# Sequential variants of a nanobody against a PqqD family protein

## The starting design and how it sat

The target was a PqqD family protein from an Omnitrophica bacterium; the sequence used may represent only one domain of it.

Target sequence: MDKLKIIYARSHDLVEREIEGELIIVPLTSGIGDLEDELFSLNEIGRDVWARIDGKRRVSQIVEELKEIYQVERRKITTDVLGFLAELAKRKLIVEESPCQVT

The binder was a nanobody, a single antibody domain that contacts its target mainly through three loops, CDR1, CDR2 and CDR3.

Starting design: EVQLLESGGGLVQPGGSLRLSCAASGRTLGINAMAWFRQAPGKERELVSEIRISGRTNYADSVKGRFTISRDNSKNTLYLQMNSLKPEDTAVYYCNAKDGFVNTGPQYWGQGTLVTVSS

The predicted pose of the binder on its target:
Amino acid sequence: MDKLKIIYARSHDLVEREIEGELIIVPLTSGIGDLEDELFSLNEIGRDVWARIDGKRRVSQIVEELKEIYQVERRKITTDVLGFLAELAKRKLIVEESPCQVT
Amino acid sequence: EVQLLESGGGLVQPGGSLRLSCAASGRTLGINAMAWFRQAPGKERELVSEIRISGRTNYADSVKGRFTISRDNSKNTLYLQMNSLKPEDTAVYYCNAKDGFVNTGPQYWGQGTLVTVSS
């Protein structure tokens, strides 16, 4: 189970709002859960991760690109990105892209 | 968990300099930002300076040109170089770290280090 090989795409069941430089993600279909937990205001690096969740990059590519941009320690940025993506997936804000397995 | 430990505070005369350090233990900090805050007796805690993971900095007007914030991501260490110190800079200085990828992510605070500027 190699999570670094996963390719995620952003869900189509959300809207993105930019308010005063902050990117806010609002799920369209979540009305069943806790609404306060469904709103994400992304910070500077969070926006960089979100932009790279494009249905094409593997997680390993996202991590490597962020490491180059921010000059941070590889092990820590890997752990943090994986945790963030897992949380987004748990909330169905991103989906695992596996086109060969469906068709 | 993360622990922040400040050092470098002390007693200094007006016009003097001090360098504060903040060491982070545990997980790497500063995915978002690190900052220095200060609180003088009877006052609200106020932001002194912030540095983002990108290296972008922000300073309170009262310290601009006199204080310099910096960080060493490889050592998980935040610094504040304080020059031309004034009595009104007397306060407990706190290290702050904002983690995560969202603005509501966890924050961590140090215990503080006292800076006294007095003749």
């Amino acid at each position: 189970m190699d999570k670094l090989k996963i390719i995620y795409a952003r869900s189509h069941d959300l809207v993105e709002r930019e308010i005063e430089g902050e990117l806010i993600i609002v799920p369209l279909t979540s009305g069943i859960g806790d609404l306060e937990d469904e709103l994400f205001s992304l910070n500077e690096i969070g926006r960089d991760v979100w932009a790279r969740i494009d249905g094409k990059r593997r997680v390993s590519q996202i991590v490597e690109e962020l490491k180059e941009i921010y000059q941070v320690e590889r092990r820590k940025i890997t752990t943090d990105v994986l945790g963030f993506l897992a949380e987004l997936a748990k909330r169905k804000l991103i989906v695992e892209e596996s086109p060969c397995q469906v068709t | 968990e993360v622990q922040l430990l400040e050092s470098g505070g002390g007693l200094v005369q007006p016009g003097g300099s001090l360098r504060l350090s903040c060491a982070a233990s545990g997980r790497t900090l500063g995915i978002n930002a690190m900052a220095w805050f200060r609180q003088a007796p009877g006052k609200e805690r106020e932001l002194v300076s912030e540095i983002r993971i990108s290296g972008r900095t922000n300073y309170a007007d009262s310290v601009k040109g006199r204080f310099t914030i910096s960080r060493d991501n490889s050592k998980n260490t935040l610094y504040l170089q304080m020059n031309s110190l004034k009595p009104e800079d007397t306060a407990v200085y706190y290290c702050n770290a904002k983690d995560g990828f969202v603005n509501t992510g966890p924050q961590y605070w140090g215990q503080g280090t006292l800076v006294t500027v007095s003749s």

Residues were numbered sequentially along each chain shown, not by an antibody scheme. Structures and changes in binding alike were computed, and nothing was measured.

In the modelled complex, CDR3 did most of the work. Binder Phe101 lay in a largely greasy pocket formed by target Ile45, Gly46, Val49, Asp80, Val81 and Phe84, and its backbone paired with that of target Asn43. Beside it, binder Asn103 hydrogen-bonded along the target strand at Ser41 and Leu42, Val102 covered Phe40, and the backbone of Gly100 hydrogen-bonded to Asn43. Binder Asp99 sat close to target Asp80, two negative charges side by side. From CDR2, Ile53 rested on target Ile45, Tyr70 and Val72, while Ser54 hydrogen-bonded to Glu44. CDR1 contributed lighter contacts: Thr28 against Lys76, Ile31 against Ile45 and Asp80, and Asn32 against Asn43.

Each variant below was built on the parent sequence, meaning the best design up to that point.

## p.Phe101Lys + p.Asn103Leu

Binding to the target was assessed for the p.Phe101Lys + p.Asn103Leu variant, which was predicted to bind much less strongly than the parent sequence. That sequence was therefore retained. Both swaps fell in CDR3, one in the pocket and one on the strand at Ser41 and Leu42. No trustworthy placement emerged for the variant, so its new contacts cannot be described. A plausible reason is that lysine brought a charge into greasy surroundings while leucine had no side-chain hydrogen bonds to offer, though the two effects cannot be separated.

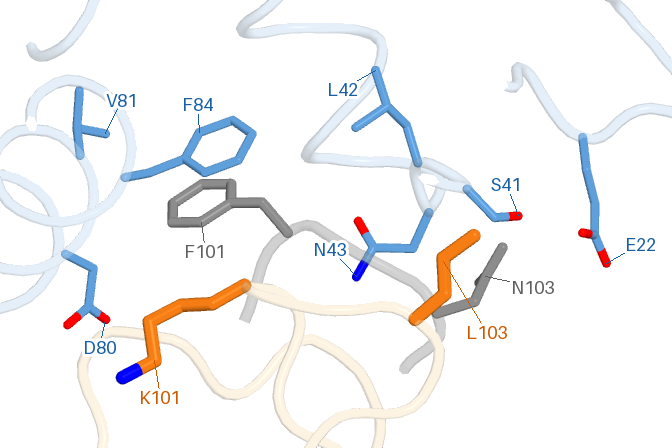
p.Phe101Lys + p.Asn103Leu laid onto the earlier design's pose, near target Ser41, Leu42, Asn43, Asp80, Val81 and Phe84; the old side chains are gray, the new ones orange and the target's residues blue. The close-ups each come from a single predicted structure, whose polar contacts are dashed; the text counts only contacts that most of the models share.

## p.Ile53Ser

All told, the p.Ile53Ser variant was predicted to bind the target more weakly, and the parent sequence stayed in place. Ile53, in CDR2, had rested on target Ile45, Tyr70 and Val72. Serine kept only the contact with Tyr70. The likely reason is size and polarity: serine is smaller than isoleucine and offers far less greasy surface to Ile45 and Val72.

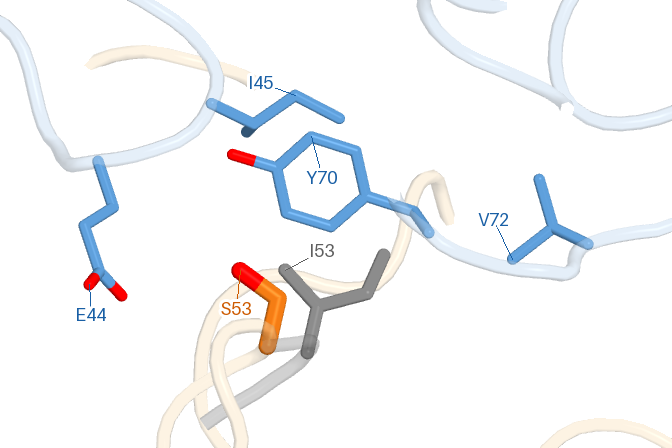
p.Ile53Ser in CDR2, with target Glu44, Ile45, Tyr70 and Val72.

## p.Asn103Thr

The predicted effect of p.Asn103Thr on binding, judged against the parent sequence, was a large reduction, and the swap was not kept. In CDR3, the asparagine side chain had hydrogen-bonded to the backbone of target Ser41 and Leu42 and to the side chain of Ser41. Threonine kept the backbone pairing with Ser41 and a side-chain bond to that residue, but lost the side-chain bonds to the target's backbone. Its shorter side chain, lacking an amide, probably could not replace them. The close approach of binder Asp99 to target Asp80 also disappeared, which would not be expected to harm binding.

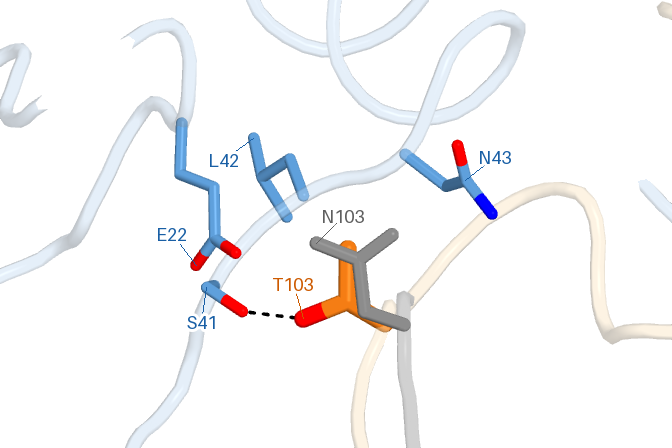
p.Asn103Thr in CDR3, with target Glu22, Ser41, Leu42 and Asn43.

## p.Thr28Leu + p.Ile53Pro + p.Arg56Thr + p.Phe101Ile

The p.Thr28Leu + p.Ile53Pro + p.Arg56Thr + p.Phe101Ile variant was expected to bind the target far more loosely, leaving the parent sequence unchanged. The swaps spanned all three loops. Thr28 had touched Lys76, Ile53 had covered Ile45, Tyr70 and Val72, Arg56 had only grazed Glu44, and Phe101 had filled the pocket. The modelled complex was too uncertain to show what replaced these contacts. Isoleucine is greasy but lacks the aromatic ring of phenylalanine, which may have left the pocket underfilled; the other three swaps could equally have contributed.

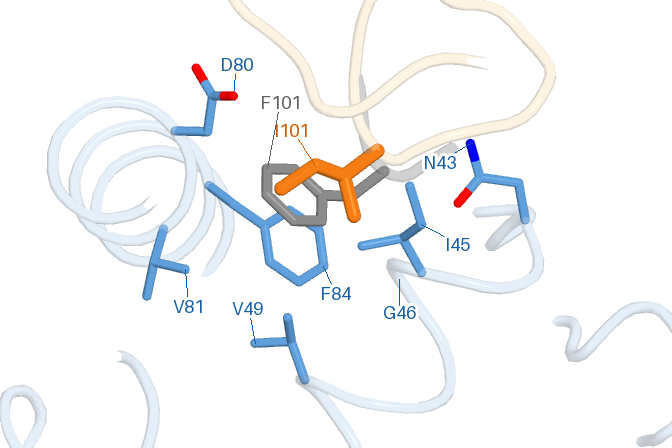
p.Phe101Ile, from the four-swap variant, with target Asn43, Ile45, Gly46, Val49, Asp80, Val81 and Phe84.

## p.Ser54Thr + p.Gly100Asn + p.Val102Ala + p.Asn103Gln

The model indicated that p.Ser54Thr + p.Gly100Asn + p.Val102Ala + p.Asn103Gln severely weakened the interface with the target, so none of the four was carried forward. Before the swaps, Ser54 bonded to Glu44, the backbone of Gly100 to Asn43, Val102 covered Phe40, and Asn103 held the strand at Ser41 and Leu42. Afterwards the binder had no dependable position. Each swap was modest in chemical terms, but together they altered three neighbouring CDR3 contacts. One possible reason is the bulk added at Gly100, although this variant cannot isolate it.

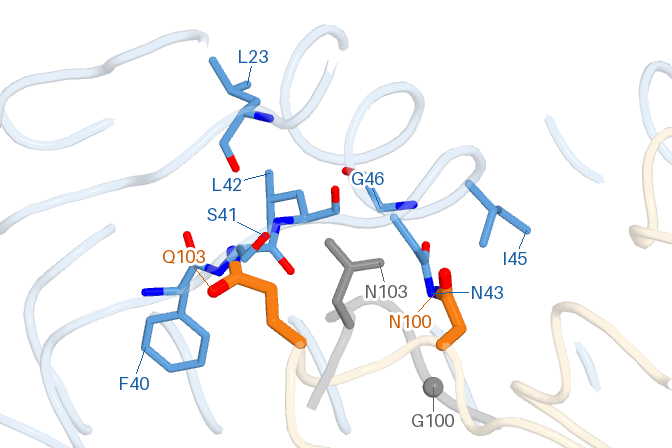
p.Gly100Asn and p.Asn103Gln, from the four-swap variant, laid onto the earlier design's pose near target Phe40, Ser41, Leu42, Asn43 and Ile45.

## p.Gly100Tyr + p.Asn103Val

When binding was assessed for the p.Gly100Tyr + p.Asn103Val variant, it was predicted to be much weaker than that of the parent sequence, which remained the reference. Gly100 had brought its backbone against target Asn43, and Asn103 had made its network at Ser41 and Leu42. The variant's own contacts could not be read with confidence. Valine cannot form side-chain hydrogen bonds, which suggests that the network was lost, but the large tyrosine next to it may have mattered as much.

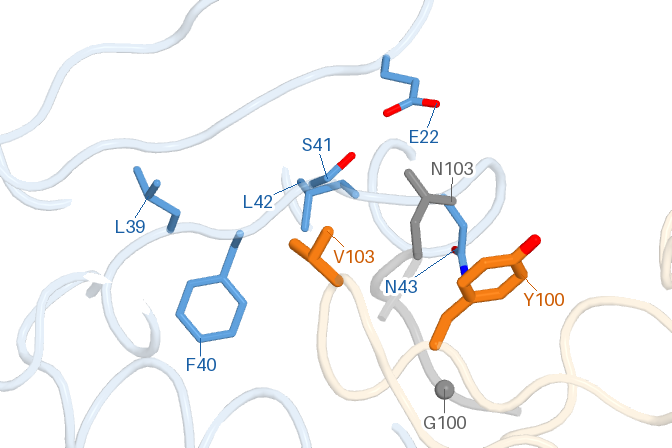
p.Gly100Tyr + p.Asn103Val laid onto the earlier design's pose, near target Phe40, Ser41, Leu42 and Asn43.

## p.Arg52Lys + p.Ile53Val + p.Gly100Tyr + p.Val102Pro

All told, the p.Arg52Lys + p.Ile53Val + p.Gly100Tyr + p.Val102Pro variant was predicted to bind the target much more weakly, and it was set aside. Arg52 had merely grazed target Glu44, and lysine preserved its positive charge. Valine at 53 was a slightly smaller greasy residue. The CDR3 swaps were more drastic: a bulky ring replaced the hydrogen of Gly100, and a rigid proline replaced Val102, which had covered Phe40. That contrast makes CDR3 the likelier source of the loss, but with no reliable pose this remained a suspicion.

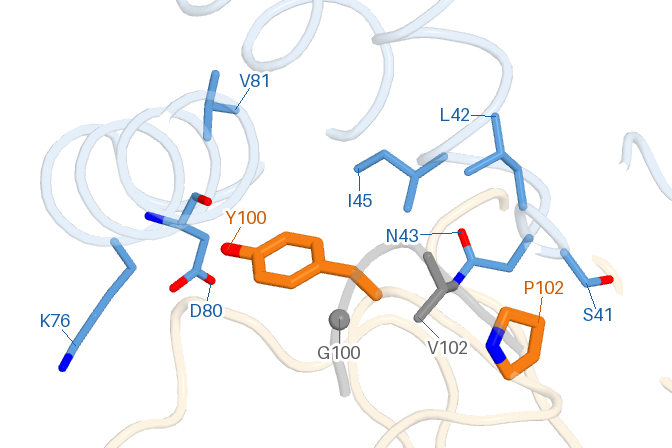
p.Gly100Tyr and p.Val102Pro, from the four-swap variant, laid onto the earlier design's pose near target Ser41, Asn43, Ile45, Lys76 and Asp80.

## p.Gly100Asp

The predicted effect of p.Gly100Asp on binding, judged against the parent sequence, was a large reduction, and glycine was retained. This variant tested position 100 alone. Glycine had met target Asn43 through its backbone, with no side chain to accommodate. With aspartate, the modelled binder no longer settled credibly on the target. The simplest inference is that the tight contact at Asn43 had no room for a side chain.

## p.Gly100Tyr + p.Val102Pro

The p.Gly100Tyr + p.Val102Pro variant was expected to bind the target far more loosely, and the parent sequence was kept. These were the two CDR3 swaps of the earlier four-swap variant, now without the changes at Arg52 and Ile53. The large loss persisted, so the CDR2 swaps were not needed to produce it. Here too, the contacts of the new residues could not be resolved. Added bulk at position 100 fits the result, while the share due to proline remained unknown.

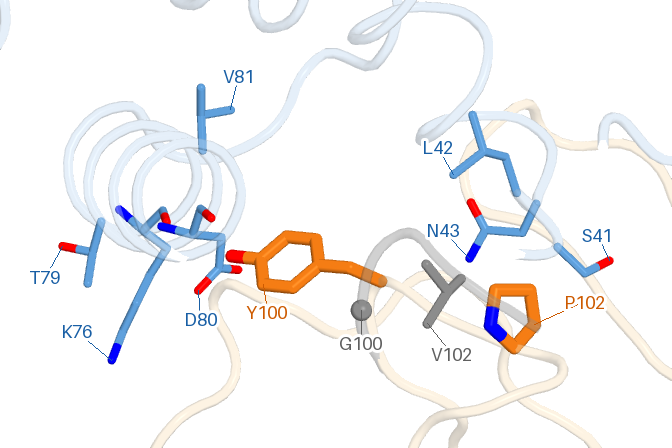
p.Gly100Tyr + p.Val102Pro laid onto the earlier design's pose, near target Ser41, Leu42, Asn43, Lys76 and Asp80.

## p.Leu29Phe + p.Gly30Val

The model indicated that p.Leu29Phe + p.Gly30Val strengthened the interface with the target, and the variant became the new parent sequence. Neither CDR1 residue had previously made a steady contact with the target. Phe29 now lay against Asp80, while Val30 covered Lys76, Ile77 and Asp80 and hydrogen-bonded to Asp80 through its backbone. Binder Asn32 also gained contact with Ile45, although Ile53 lost its contact with Val72. The larger greasy side chains probably let CDR1 cover more of this helix; the two swaps were not separated.

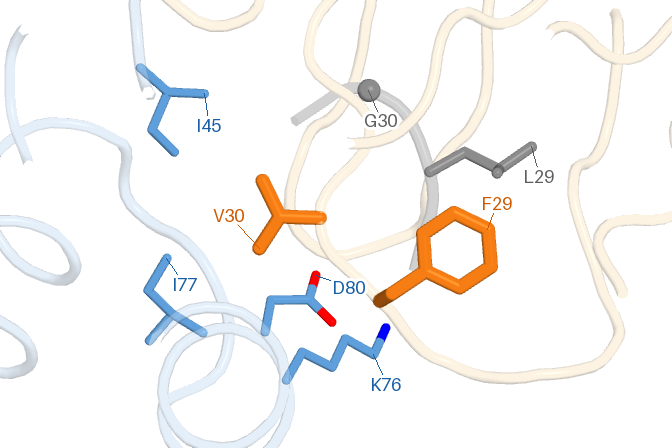
p.Leu29Phe + p.Gly30Val, with the old binder laid onto the new pose, near target Ile45, Lys76, Ile77 and Asp80.

## p.Gly100Lys

Binding was next assessed for the p.Gly100Lys variant, which was predicted to bind much less strongly than the parent sequence, so Gly100 stayed. The glycine's backbone bond to target Asn43 was again the contact at stake, and again no convincing pose was obtained. Lysine and aspartate carry opposite charges, yet both were predicted to be strongly unfavorable. This points to the presence of a side chain, more than its charge, as the problem.

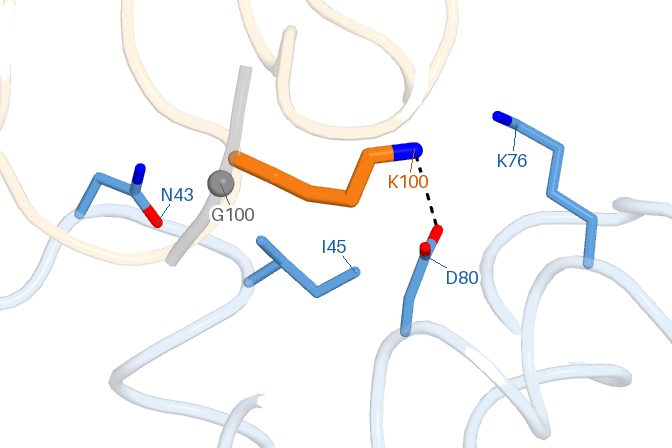
p.Gly100Lys in CDR3, with target Asn43, Ile45, Lys76 and Asp80.

## p.Thr28Ile + p.Ile53Asp + p.Phe101Tyr + p.Asn103Leu

All told, the p.Thr28Ile + p.Ile53Asp + p.Phe101Tyr + p.Asn103Leu variant was predicted to bind the target much more weakly, and the parent sequence was unchanged. Thr28 had touched Lys76, Ile53 had covered Ile45 and Tyr70, Phe101 had occupied the pocket, and Asn103 had bonded to the strand. The variant's placement was too doubtful to interpret. Aspartate put a negative charge where a greasy residue had met Ile45, a probable handicap, but it cannot be blamed alone.

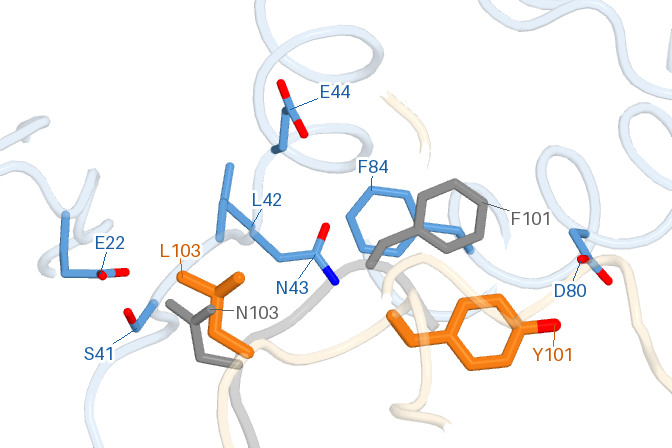
p.Phe101Tyr and p.Asn103Leu, from the four-swap variant, laid onto the earlier design's pose near target Ser41, Leu42, Asn43, Asp80 and Phe84.

## p.Asn32His + p.Ala33Thr + p.Asp99Pro + p.Thr104Gly

The predicted effect of p.Asn32His + p.Ala33Thr + p.Asp99Pro + p.Thr104Gly on binding, judged against the parent sequence, was an improvement, and all four swaps were carried forward. His32 gained a hydrogen bond to target Asn43 while giving up contact with Ile45. Pro99 removed the negative charge that had sat close to Asp80. Positions 33 and 104 made no steady contact before or after, and framework Ser74 gained a backbone bond to Gln71. Relief of the like-charge repulsion is a reasonable explanation, but the gain belongs to the group.

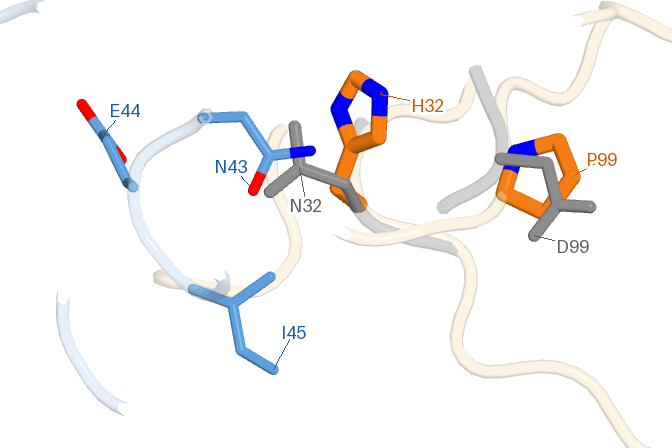
p.Asn32His and p.Asp99Pro, from the four-swap variant, with target Asn43, Glu44 and Ile45.

## p.Phe101Leu

The p.Phe101Leu variant was expected to bind the target far more loosely, so phenylalanine was retained. Leucine kept the backbone pairing with target Asn43 and still touched Ile45, Gly46, Asp80 and Phe84, but lost Val49 and Val81. Small gains elsewhere, including Val102 against Phe84, did not compensate, and His32 lost its hydrogen bond to Asn43. Leucine is greasy but smaller and not aromatic, so it probably filled the pocket less completely.

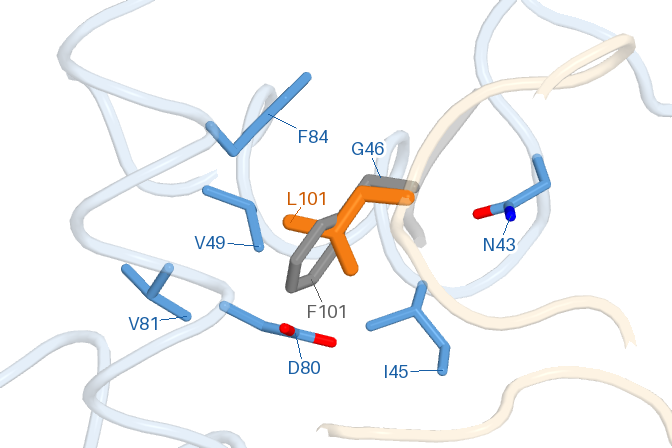
p.Phe101Leu in the pocket formed by target Ile45, Gly46, Val49, Asp80, Val81 and Phe84, beside Asn43.

## p.Thr28Arg

The model indicated that p.Thr28Arg strengthened the interface with the target, and the swap joined the parent sequence. By this stage Thr28, in CDR1, only skimmed Lys76 and Asp80. Arginine made no more than a light contact with Asp80. Its positive charge near the negative aspartate offers a plausible reason for the gain, but contacts this slight do not fully explain it.

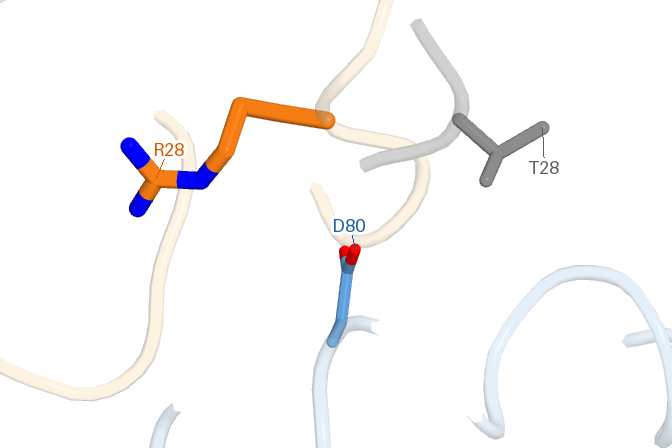
p.Thr28Arg in CDR1, with the old binder laid onto the new pose, near target Asp80.

## p.Arg52His + p.Asn103Gln

Binding was assessed for the p.Arg52His + p.Asn103Gln variant, which was predicted to bind less strongly than the parent sequence; neither swap was adopted. Position 52 skimmed target Glu44 both before and after. At 103, glutamine kept the backbone pairing with Ser41 and lay against Ser41 and Asn43, but its side chain lost the hydrogen bonds to Ser41 and to the backbone of Leu42. The longer side chain probably carried the same amide to a less suitable place, though a contribution from histidine was not excluded.

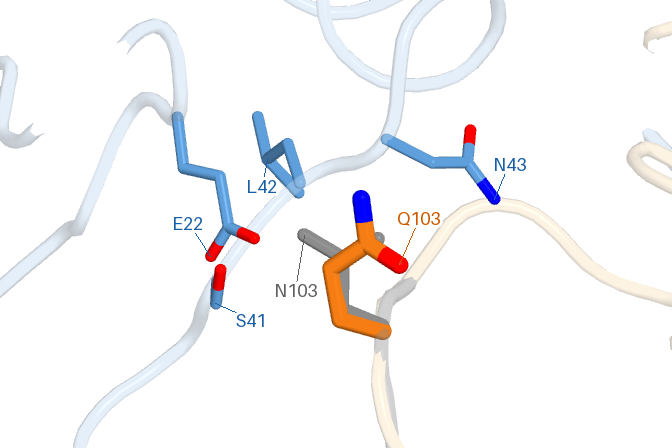
p.Asn103Gln, from the two-swap variant, with target Glu22, Ser41, Leu42 and Asn43.

## p.Phe101Val

All told, the p.Phe101Val variant was predicted to bind the target much more weakly, and the parent sequence stood. Valine preserved the backbone pairing with Asn43, but in the pocket it reached only Ile45 and Phe84, losing Gly46, Val49, Asp80 and Val81. Phe29 also lost its backbone bond to Asp80. Valine is smaller still than leucine, so an underfilled pocket is again the likely cause.

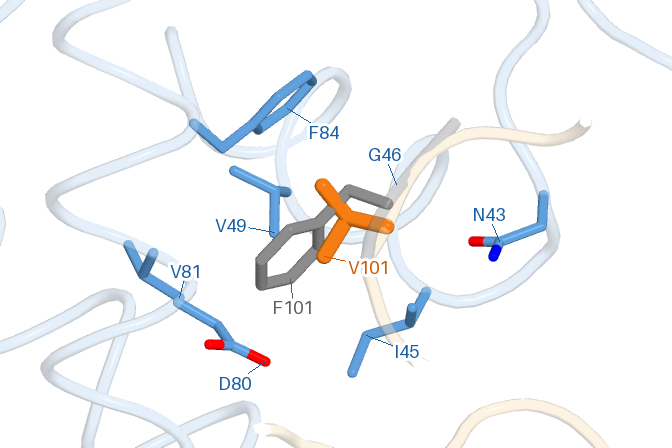
p.Phe101Val in CDR3, with target Asn43, Ile45, Gly46, Val49, Asp80, Val81 and Phe84.

## p.Arg27Thr + p.Ser54Asn + p.Gly100Thr + p.Asn103His

The predicted effect of p.Arg27Thr + p.Ser54Asn + p.Gly100Thr + p.Asn103His on binding, judged against the parent sequence, was a large reduction, and the variant was dropped. Arg27 had lightly touched Asp80, Ser54 had bonded to Glu44, Gly100 had met Asn43 through its backbone, and Asn103 had bonded to Ser41 and Leu42. No firm pose showed what followed. The side chain added at position 100 is a likely contributor, given the aspartate and lysine results there, but the other swaps may have added to the loss.

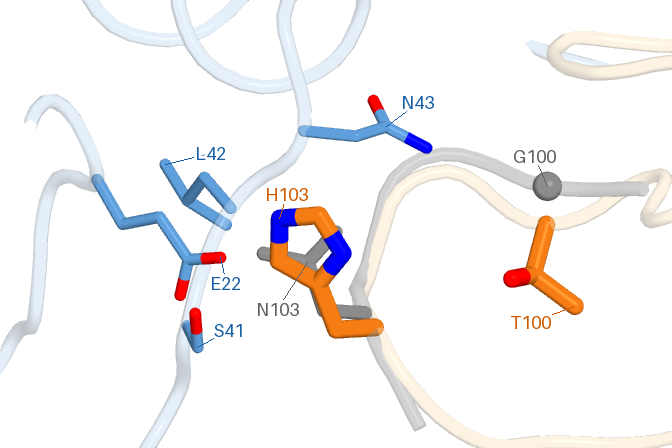
p.Gly100Thr and p.Asn103His, from the four-swap variant, with target Glu22, Ser41, Leu42 and Asn43.

## p.Phe29Gln + p.Phe101Trp

The p.Phe29Gln + p.Phe101Trp variant was expected to bind the target far more loosely, and it was not adopted. Trp101 touched the same pocket residues as Phe101 and kept the backbone pairing with Asn43, but lost a second backbone bond to that residue. Gln29 kept Lys76 and the backbone bond to Asp80 but lost Val72 and Ile77. Tryptophan may be too large for the pocket, yet the listed contacts do not account for so large a loss, and the two swaps were not tested apart.

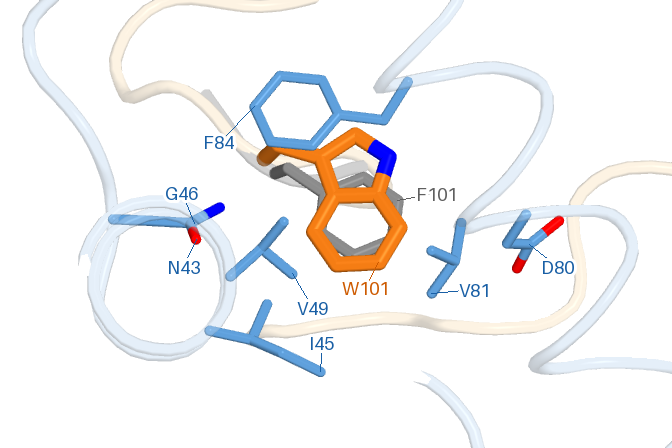
p.Phe101Trp, from the two-swap variant, with target Asn43, Ile45, Gly46, Val49, Asp80, Val81 and Phe84.

## The final design and what this target wants

The best design overall was the p.Thr28Arg variant, which also carried the swaps at positions 29, 30, 32, 33, 99 and 104. It was predicted to bind far more strongly than the starting design, with a confidently modelled interface.

Final design: EVQLLESGGGLVQPGGSLRLSCAASGRRFVIHTMAWFRQAPGKERELVSEIRISGRTNYADSVKGRFTISRDNSKNTLYLQMNSLKPEDTAVYYCNAKPGFVNGGPQYWGQGTLVTVSS

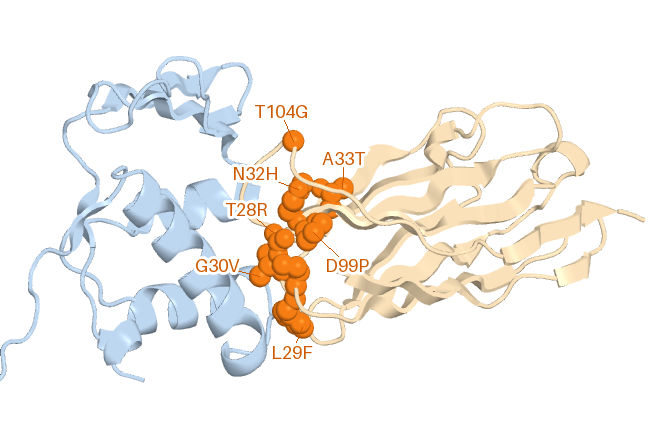
The whole final complex, with the target in pale blue, the binder in pale orange and the side chains that differ from the start as orange spheres.

The predictions favor a binder that anchors itself through CDR3. Position 101 needs phenylalanine: leucine and valine, each tested alone, left parts of the pocket uncovered, and the other replacements failed only in company. Position 100 should remain glycine, since aspartate and lysine were each strongly unfavorable alone and no variant with a side chain there did well. Position 103 favors asparagine, whose side chain bonds to Ser41 and the backbone of Leu42. Threonine alone was much worse, and glutamine was worse alongside another swap. Valine at 102 covers Phe40, but its replacements were never tested alone.

Around that anchor, position 53 favors a greasy residue such as isoleucine against Ile45 and Tyr70; serine was too small and polar. Ser54 bonds to Glu44, though its importance was not isolated. In CDR1, phenylalanine at 29 and valine at 30 were favored as a pair along the helix bearing Lys76, Ile77 and Asp80. Histidine at 32 bonds to Asn43, within a favorable group of swaps. Near Asp80, the predictions favor arginine at 28 and, less certainly, the absence of a negative charge at 99.

The main things to avoid are side chains at position 100, smaller residues in the pocket at 101, and the loss of asparagine's hydrogen bonds at 103.